# Fitting a nanobody to a phage head-tail connector protein

How does a binder grip a surface where greasy and charged side chains sit side by side? Covering nonpolar groups is generally favorable, but stripping water from a charge is costly unless a polar partner takes its place. That is the problem posed by this site on a phage head-tail connector protein from Planococcaceae, and our binder is a 124-residue nanobody. Nothing here is measured in a lab: both structures and outcomes are computed.

Target: MDYKPSEKDIDEIKSINGISAEVTKHDDYYRTMLPMLLEVVVGHTNNTFGGVYPDGSINLPGPVKIYLAKALERSLMTTGLKSRSMGSVSYSYDTSVPKELEGFLAPYKKVRFRASR

Starting nanobody: QVQLQESGGGLVQAGDSLRLSCAASGRTDSLKFAGWFRQAPGKEREFVAGIGLILGATHYADFVKGRFTISRDNVKNTVYLQMNSLKPEDTAVYYCAADPKFYFGSFYRFGDYWGQGTQVTVSS

In silico complex, binder last:
Amino acid sequence: MDYKPSEKDIDEIKSINGISAEVTKHDDYYRTMLPMLLEVVVGHTNNTFGGVYPDGSINLPGPVKIYLAKALERSLMTTGLKSRSMGSVSYSYDTSVPKELEGFLAPYKKVRFRASR
Amino acid sequence: QVQLQESGGGLVQAGDSLRLSCAASGRTDSLKFAGWFRQAPGKEREFVAGIGLILGATHYADFVKGRFTISRDNVKNTVYLQMNSLKPEDTAVYYCAADPKFYFGSFYRFGDYWGQGTQVTVSS
């Protein structure tokens, strides 16, 4: 079951960042990148937040939503700045989460153990 | 150590479809992301499509414009690229890539592991 953000999810992200719902110029970017950033959150925290429901939704805590909104804002600025000046757009904080945003995810990190491997 | 093997390439006519497969073997449980890149003669390798292996989130290069679909089968450890409405400019060697790391920000430069490539040729 794959995650699909709703229009309500997009509006919520914009609201967290102080962007009016009428400002739609980046909505396609948010729709595209939100699932990818959530993939990073799930991998980083080792927490699936109860998994994806049949309608494609996922039940996220408020702080995780704030993280995603702020991460999307940073990603939008970085993509816009880097796409012309760097040639290749690989941008790596490897497995790291931006330091100023880690606090939103830290309470939700789970221990992962690979006993079978 | 992970090994990637592409298949499904070939010679087709413009407008045709092809399905590429990428089978992974070895320690595949560590992989977090997989994707497809392509390289045409005289051009740099470019990102085509990527997929997160935990939630199935997908991302596509702008030139795809809905023509290609990436998918996965975690039971078979296989990633697919369904290519529809192929054009001569899609002619390239297509490479599968996979990565055990999460990269905040971009799918343009991931891939600790790479396949050897499969040729796709689209004649006009």

Numbering runs sequentially along each chain rather than following an antibody scheme. At the start, the nanobody's three binding loops, CDR1 to CDR3, gather around the target helix bearing Met36 and Glu39. Each variant makes its substitutions in the best design so far and is compared with it.

Variant 1. Weaker or stronger: the binder with R27I and G52S? Prediction: Much weaker. Binder Arg27 in CDR1 has no stable contact to lose, while Gly52 in CDR2 just grazes target Glu39. Serine may crowd a spot suited to glycine, but the variant has no reliable pose to inspect, and either substitution could be responsible. The starting design stays.

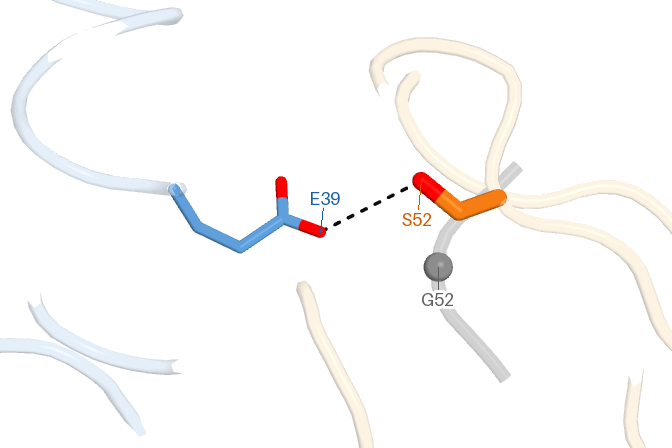
G52S beside target Glu39, with the old side chain in gray, the new one in orange and the target's residues in blue. Dashes in these pictures mark polar contacts in a single prediction; the discussion ignores those that don't recur across predictions.

Variant 2. How does I54R affect binding? Prediction: Essentially unchanged. In CDR2, arginine keeps isoleucine's backbone hydrogen bond to target Glu39 and its packing against Val42, but brings a positive charge near target Arg112. The pose shifts, trading a little packing elsewhere. Arginine's long nonpolar stem plausibly stands in for isoleucine. The substitution is not kept.

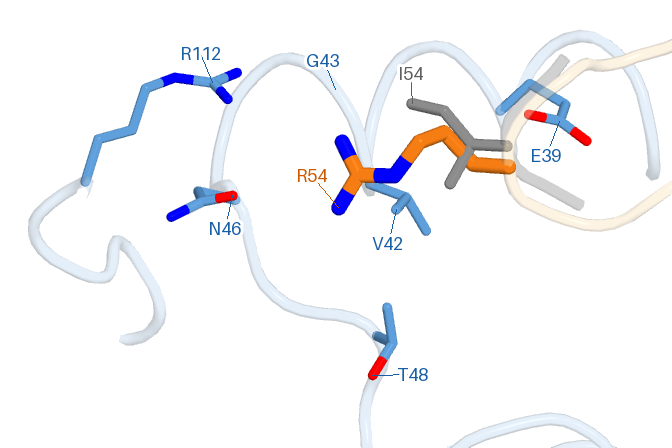
I54R with target Glu39, Val42 and Arg112.

Variant 3. What happens to affinity with G52P and F107H? Prediction: It falls sharply. No credible pose emerges. Proline stiffens the CDR2 backbone where glycine brushes target Glu39, and histidine makes CDR3 position 107 more polar, although Phe107 has no consistent contact at this stage. Neither change is isolated, and both are dropped.

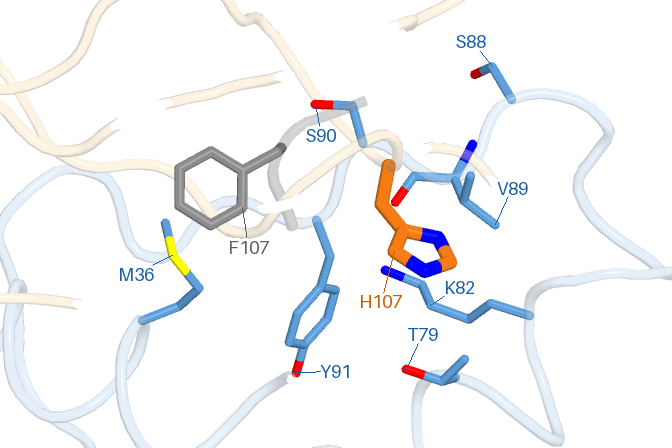
F107H near target Met36 and Tyr91, with the variant laid onto the earlier design's pose.

Variant 4. Weaker or stronger: the binder with I54R and P100L? Prediction: Stronger. Binder Arg54 behaves as in variant 2, where it makes no difference alone, so the gain points to P100L, at least in its company. Neither proline nor leucine at this CDR3 position holds a target contact. Removing proline may let the loop settle differently: the pose shifts, and binder Phe104 gains packing on target Ser75. Both substitutions carry forward.

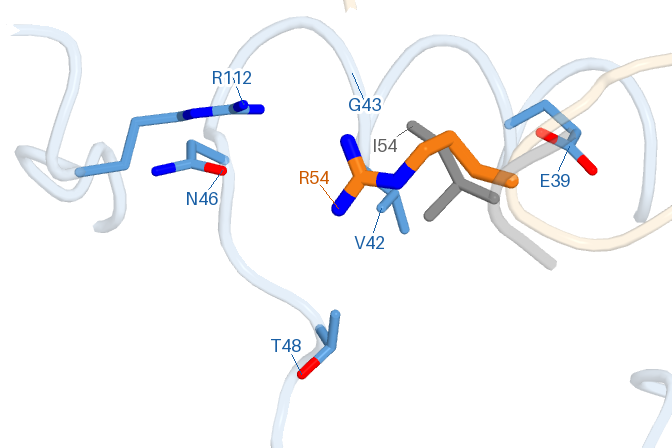
I54R among target Glu39, Val42, Gly43 and Arg112.

Variant 5. How do L55W and Y103R affect binding? Prediction: Severely impaired. Binder Leu55 in CDR2 nestles against target Leu38, Glu39 and Val42, where tryptophan may be too bulky. In CDR3, arginine adds a charge where Tyr103 skims target Tyr91. With no dependable pose, the cause stays open, and neither is kept.

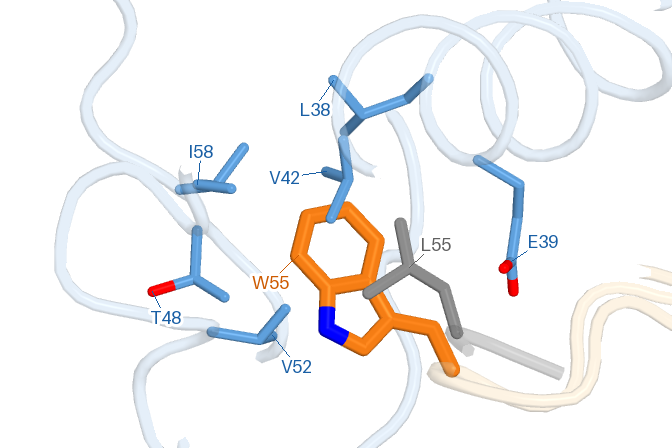
L55W beside target Leu38, Glu39 and Val42.

Variant 6. What happens to affinity with F33E and F107D? Prediction: It drops steeply. Binder Phe33 in CDR1 covers target Met36, Glu39 and Val40, and binder Phe107 now also rests on Met36. The variant cannot be placed with confidence. Two acids probably make poor replacements for rings on a largely greasy patch with a negative charge of its own. Both phenylalanines stay.

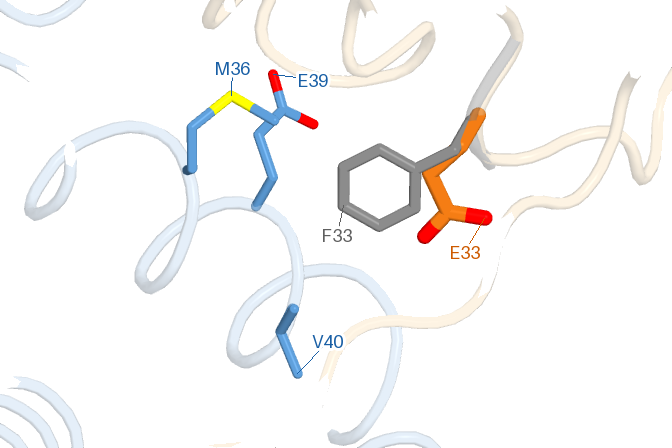
F33E with target Met36, Glu39 and Val40, the variant laid onto the earlier design's pose.

Variant 7. Weaker or stronger: the binder with D29Y and F104L? Prediction: Stronger. Binder Phe104 in CDR3 lies against target Ala71, Ser75, Thr78 and Pro98, with a backbone hydrogen bond to Ser75. Leucine keeps Pro98 and adds Arg74 but gives up the rest. CDR1 position 29 makes no lasting contact before or after. The contacts do not explain the gain, and the pair carries forward together.

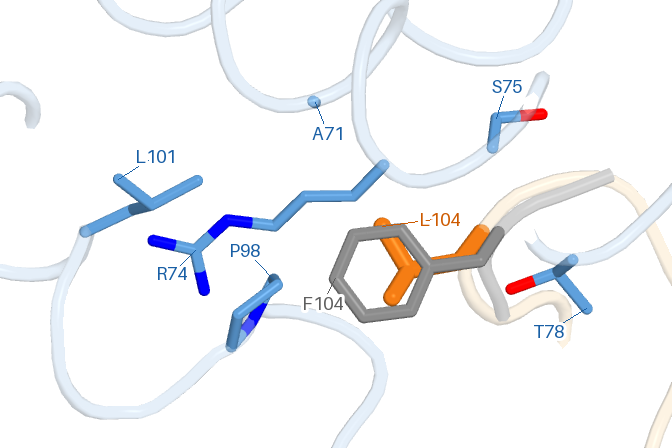
F104L among target Ala71, Arg74, Ser75 and Pro98.

Variant 8. How do K32Q and R109T affect binding? Prediction: About the same. Binder Lys32 in CDR1 packs and hydrogen-bonds at target Gly43, close to the like charge of target Arg112. Glutamine removes that charge and bonds to the backbone of target Glu39 instead. CDR3 position 109 stays out of steady contact. Gains and losses may cancel, and neither substitution is kept.

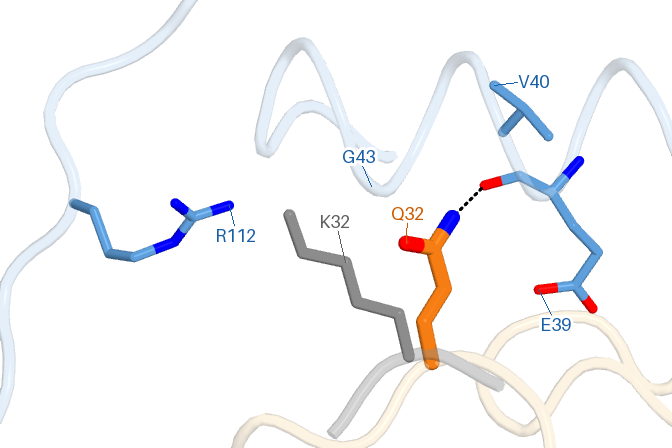
K32Q with target Glu39, Gly43 and Arg112.

Variant 9. What happens to affinity with L55V and R109K? Prediction: It falls a long way. Binder Val55 retains its contacts with target Glu39 and gains packing and a backbone hydrogen bond with target Tyr3, but loses Leu38 and Val42. R109K preserves the charge and forms no stable contact. Valine's shorter reach is the likelier cause, though it is not tested alone. Both are discarded.

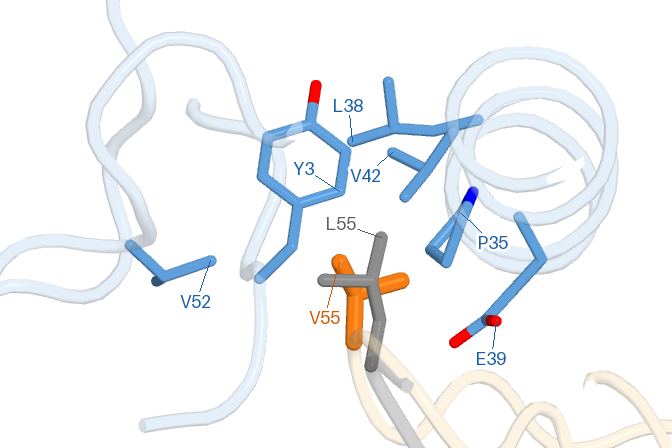
L55V near target Tyr3, Leu38, Glu39 and Val42.

Variant 10. Weaker or stronger: the binder with F102Q and F110Y? Prediction: Much weaker. Binder Phe102 in CDR3 sits on target Met33, Met36 and Val40, whereas glutamine makes only glancing contacts. Binder position 110 loses its light touch on target Tyr91. The pose shifts, and binder Ala57 and Phe107 let go of target Met36. Losing a ring from this nonpolar cluster is a plausible cause, although F110Y may contribute. Neither is kept.

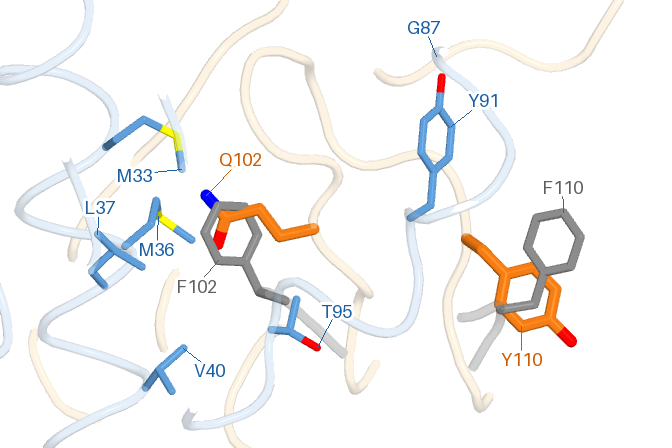
F102Q and F110Y, with target Met33, Met36, Val40 and Tyr91.

Variant 11. How do G56I and F110Y affect binding? Prediction: Greatly impaired. The backbone of binder Gly56 in CDR2 hydrogen-bonds to target Glu39, and a branched side chain could distort that arrangement. There is no trustworthy pose to check, and F110Y, which adds a hydroxyl to a ring near target Tyr91, remains a suspect too. Both are dropped.

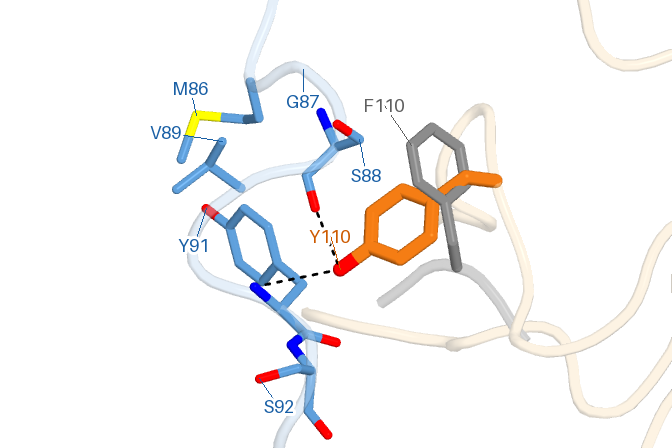
F110Y near target Met86, Val89 and Tyr91.

Variant 12. What happens to affinity with K32E? Prediction: It rises. Glutamate keeps the packing on target Gly43, loses lysine's hydrogen bond and removes a positive charge near target Arg112. Binder Arg54 no longer sits close to that arginine either, and binder Leu55 gains a backbone hydrogen bond with target Tyr3. Since neutral glutamine brings no gain in variant 8, albeit alongside R109T, the negative charge itself may help, though no salt bridge appears. K32E carries forward.

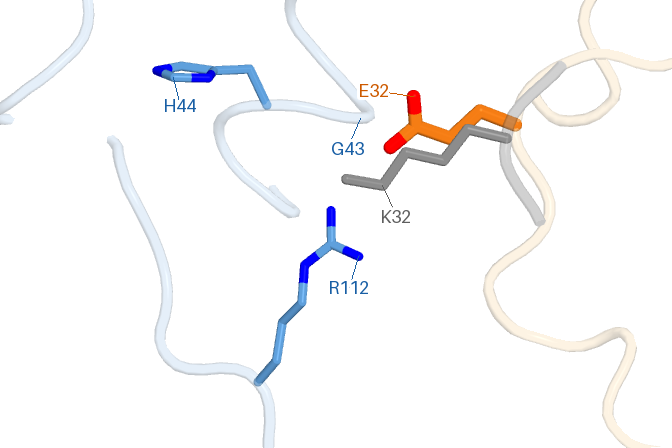
K32E beside target Gly43, His44 and Arg112.

Variant 13. Weaker or stronger: the binder with S30I and G105K? Prediction: Far weaker. CDR1 position 30 loses a faint contact with target Arg114. In CDR3, Gly105 grazes target Tyr29, Met33 and Ser75, while lysine only brushes Tyr93. The pose shifts, costing binder Arg54 its backbone bond to target Glu39 and binder Phe102 its packing on target Val40. Lysine may not fit where glycine does. Neither substitution is kept.

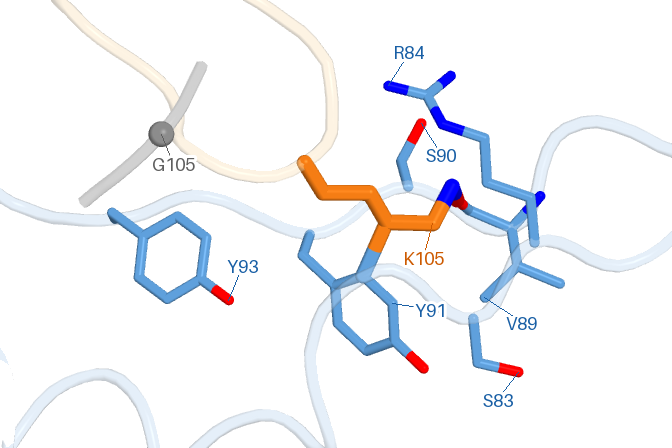
G105K near target Tyr91 and Tyr93, with the old binder laid onto the new pose.

Variant 14. How do Y103N and G105K affect binding? Prediction: Impaired. Binder Tyr103 now spreads across target Met86, Ser96, Val97 and Pro98, but the smaller asparagine just reaches Thr95. Binder Lys105 again skims target Tyr93, and in the shifted pose binder Phe33 loses target Met36, Glu39 and Val40. Lost ring packing and added bulk could both matter, and the pair is dropped.

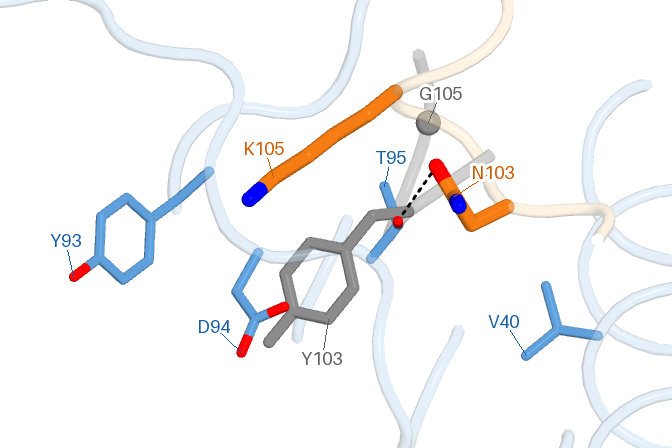
Y103N and G105K near target Tyr93, Asp94 and Thr95, with the old binder laid onto the new pose.

Variant 15. What happens to affinity with G105K and R109E? Prediction: It falls heavily. Binder Lys105 grazes target Thr79 and Asp94 without forming a salt bridge, and position 109 still has no firm contact. The pose moves, and binder Phe33, Tyr103 and Leu104 each lose some packing. G105K accompanies a loss with three different partners, which suggests that this spot suits glycine better. Neither is kept.

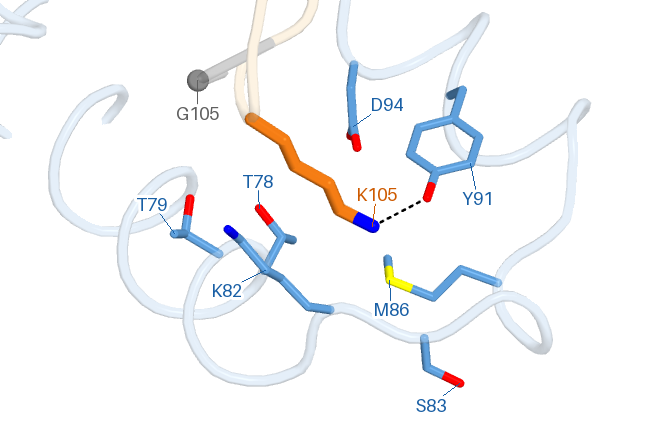
G105K with target Thr79, Lys82 and Asp94.

Variant 16. Weaker or stronger: the binder with K101I? Prediction: Weaker. Binder Lys101 in CDR3 has no regular contact, whereas isoleucine presses on target Asp94. Binder Arg54 and Phe102 gain hydrogen bonds, but Arg54 returns to the vicinity of target Arg112, and binder Leu55 loses its bond with target Tyr3. Covering an acid with a greasy side chain may cost more than the new contacts repay. Lysine stays.

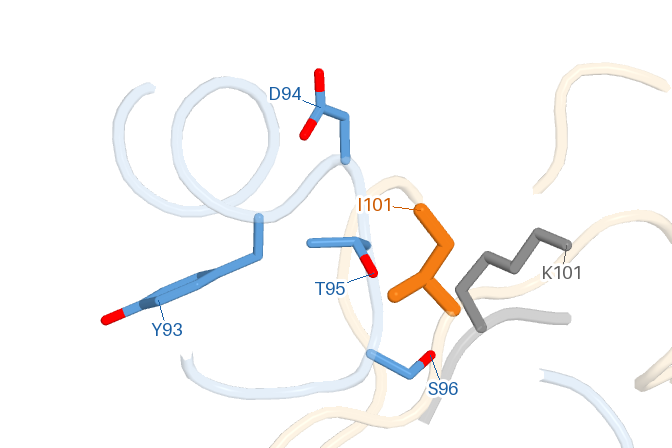
K101I beside target Tyr93, Asp94 and Thr95.

Variant 17. How do Y103N and S106R affect binding? Prediction: Impaired. Asparagine again trades tyrosine's broad packing for light touches, here on target Thr95 and Ser96. In CDR3, Ser106 barely reaches target Met86, while arginine lies against target Lys82, another positive residue. The pose shifts, and binder Leu104 loses target Ala71, Pro98 and its bond to Ser75. As in variant 14, losing the tyrosine ring may contribute. Both are discarded.

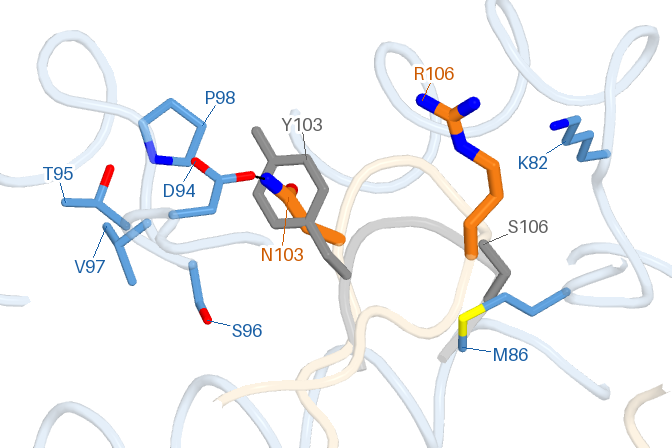
Y103N and S106R, with target Lys82, Met86, Thr95 and Pro98.

The best design overall is variant 12, carrying D29Y, K32E, I54R, P100L and F104L. It is predicted to bind far better than the start, with moderate confidence in the modelled interface. In this model, binder Tyr29 rests on target Arg114, and binder Leu104 contacts target Ala71, Arg74, Ser75 and Pro98.

Final nanobody: QVQLQESGGGLVQAGDSLRLSCAASGRTYSLEFAGWFRQAPGKEREFVAGIGLRLGATHYADFVKGRFTISRDNVKNTVYLQMNSLKPEDTAVYYCAADLKFYLGSFYRFGDYWGQGTQVTVSS

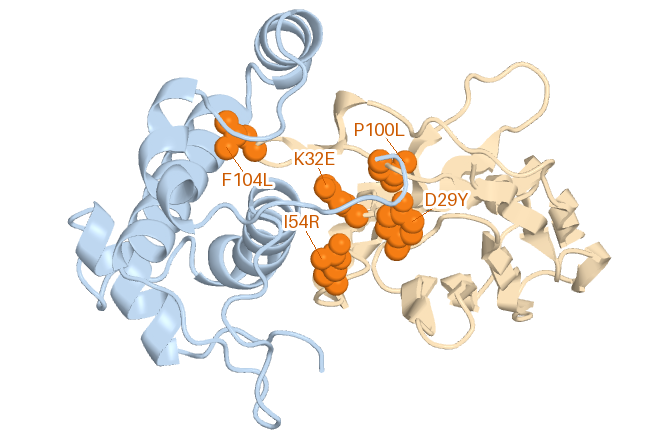
The whole final complex, with the target in pale blue, the binder in pale orange and side chains that differ from the start as orange spheres.

What does this target want from a binder? The predictions favor aromatic cover for its Met33, Met36 and Val40, supplied by binder Phe33, Phe102 and Phe107. They favor a CDR2 backbone, at positions 54 to 57, that hydrogen-bonds to target Glu39, with leucine at 55 against target Leu38. Binder Tyr103 and Leu104 cover a second patch around target Pro98, and framework Arg72 pairs with target Asp2. Glutamate is preferred to lysine at binder position 32, near target Arg112, and leucine to proline at 100, at least alongside binder Arg54.

The predictions disfavor isoleucine at binder position 101. With less certainty, because these substitutions come in pairs, they also argue against polar or charged replacements for the interface rings, a larger or smaller residue at binder position 55, and added bulk at binder glycines 52, 56 and 105.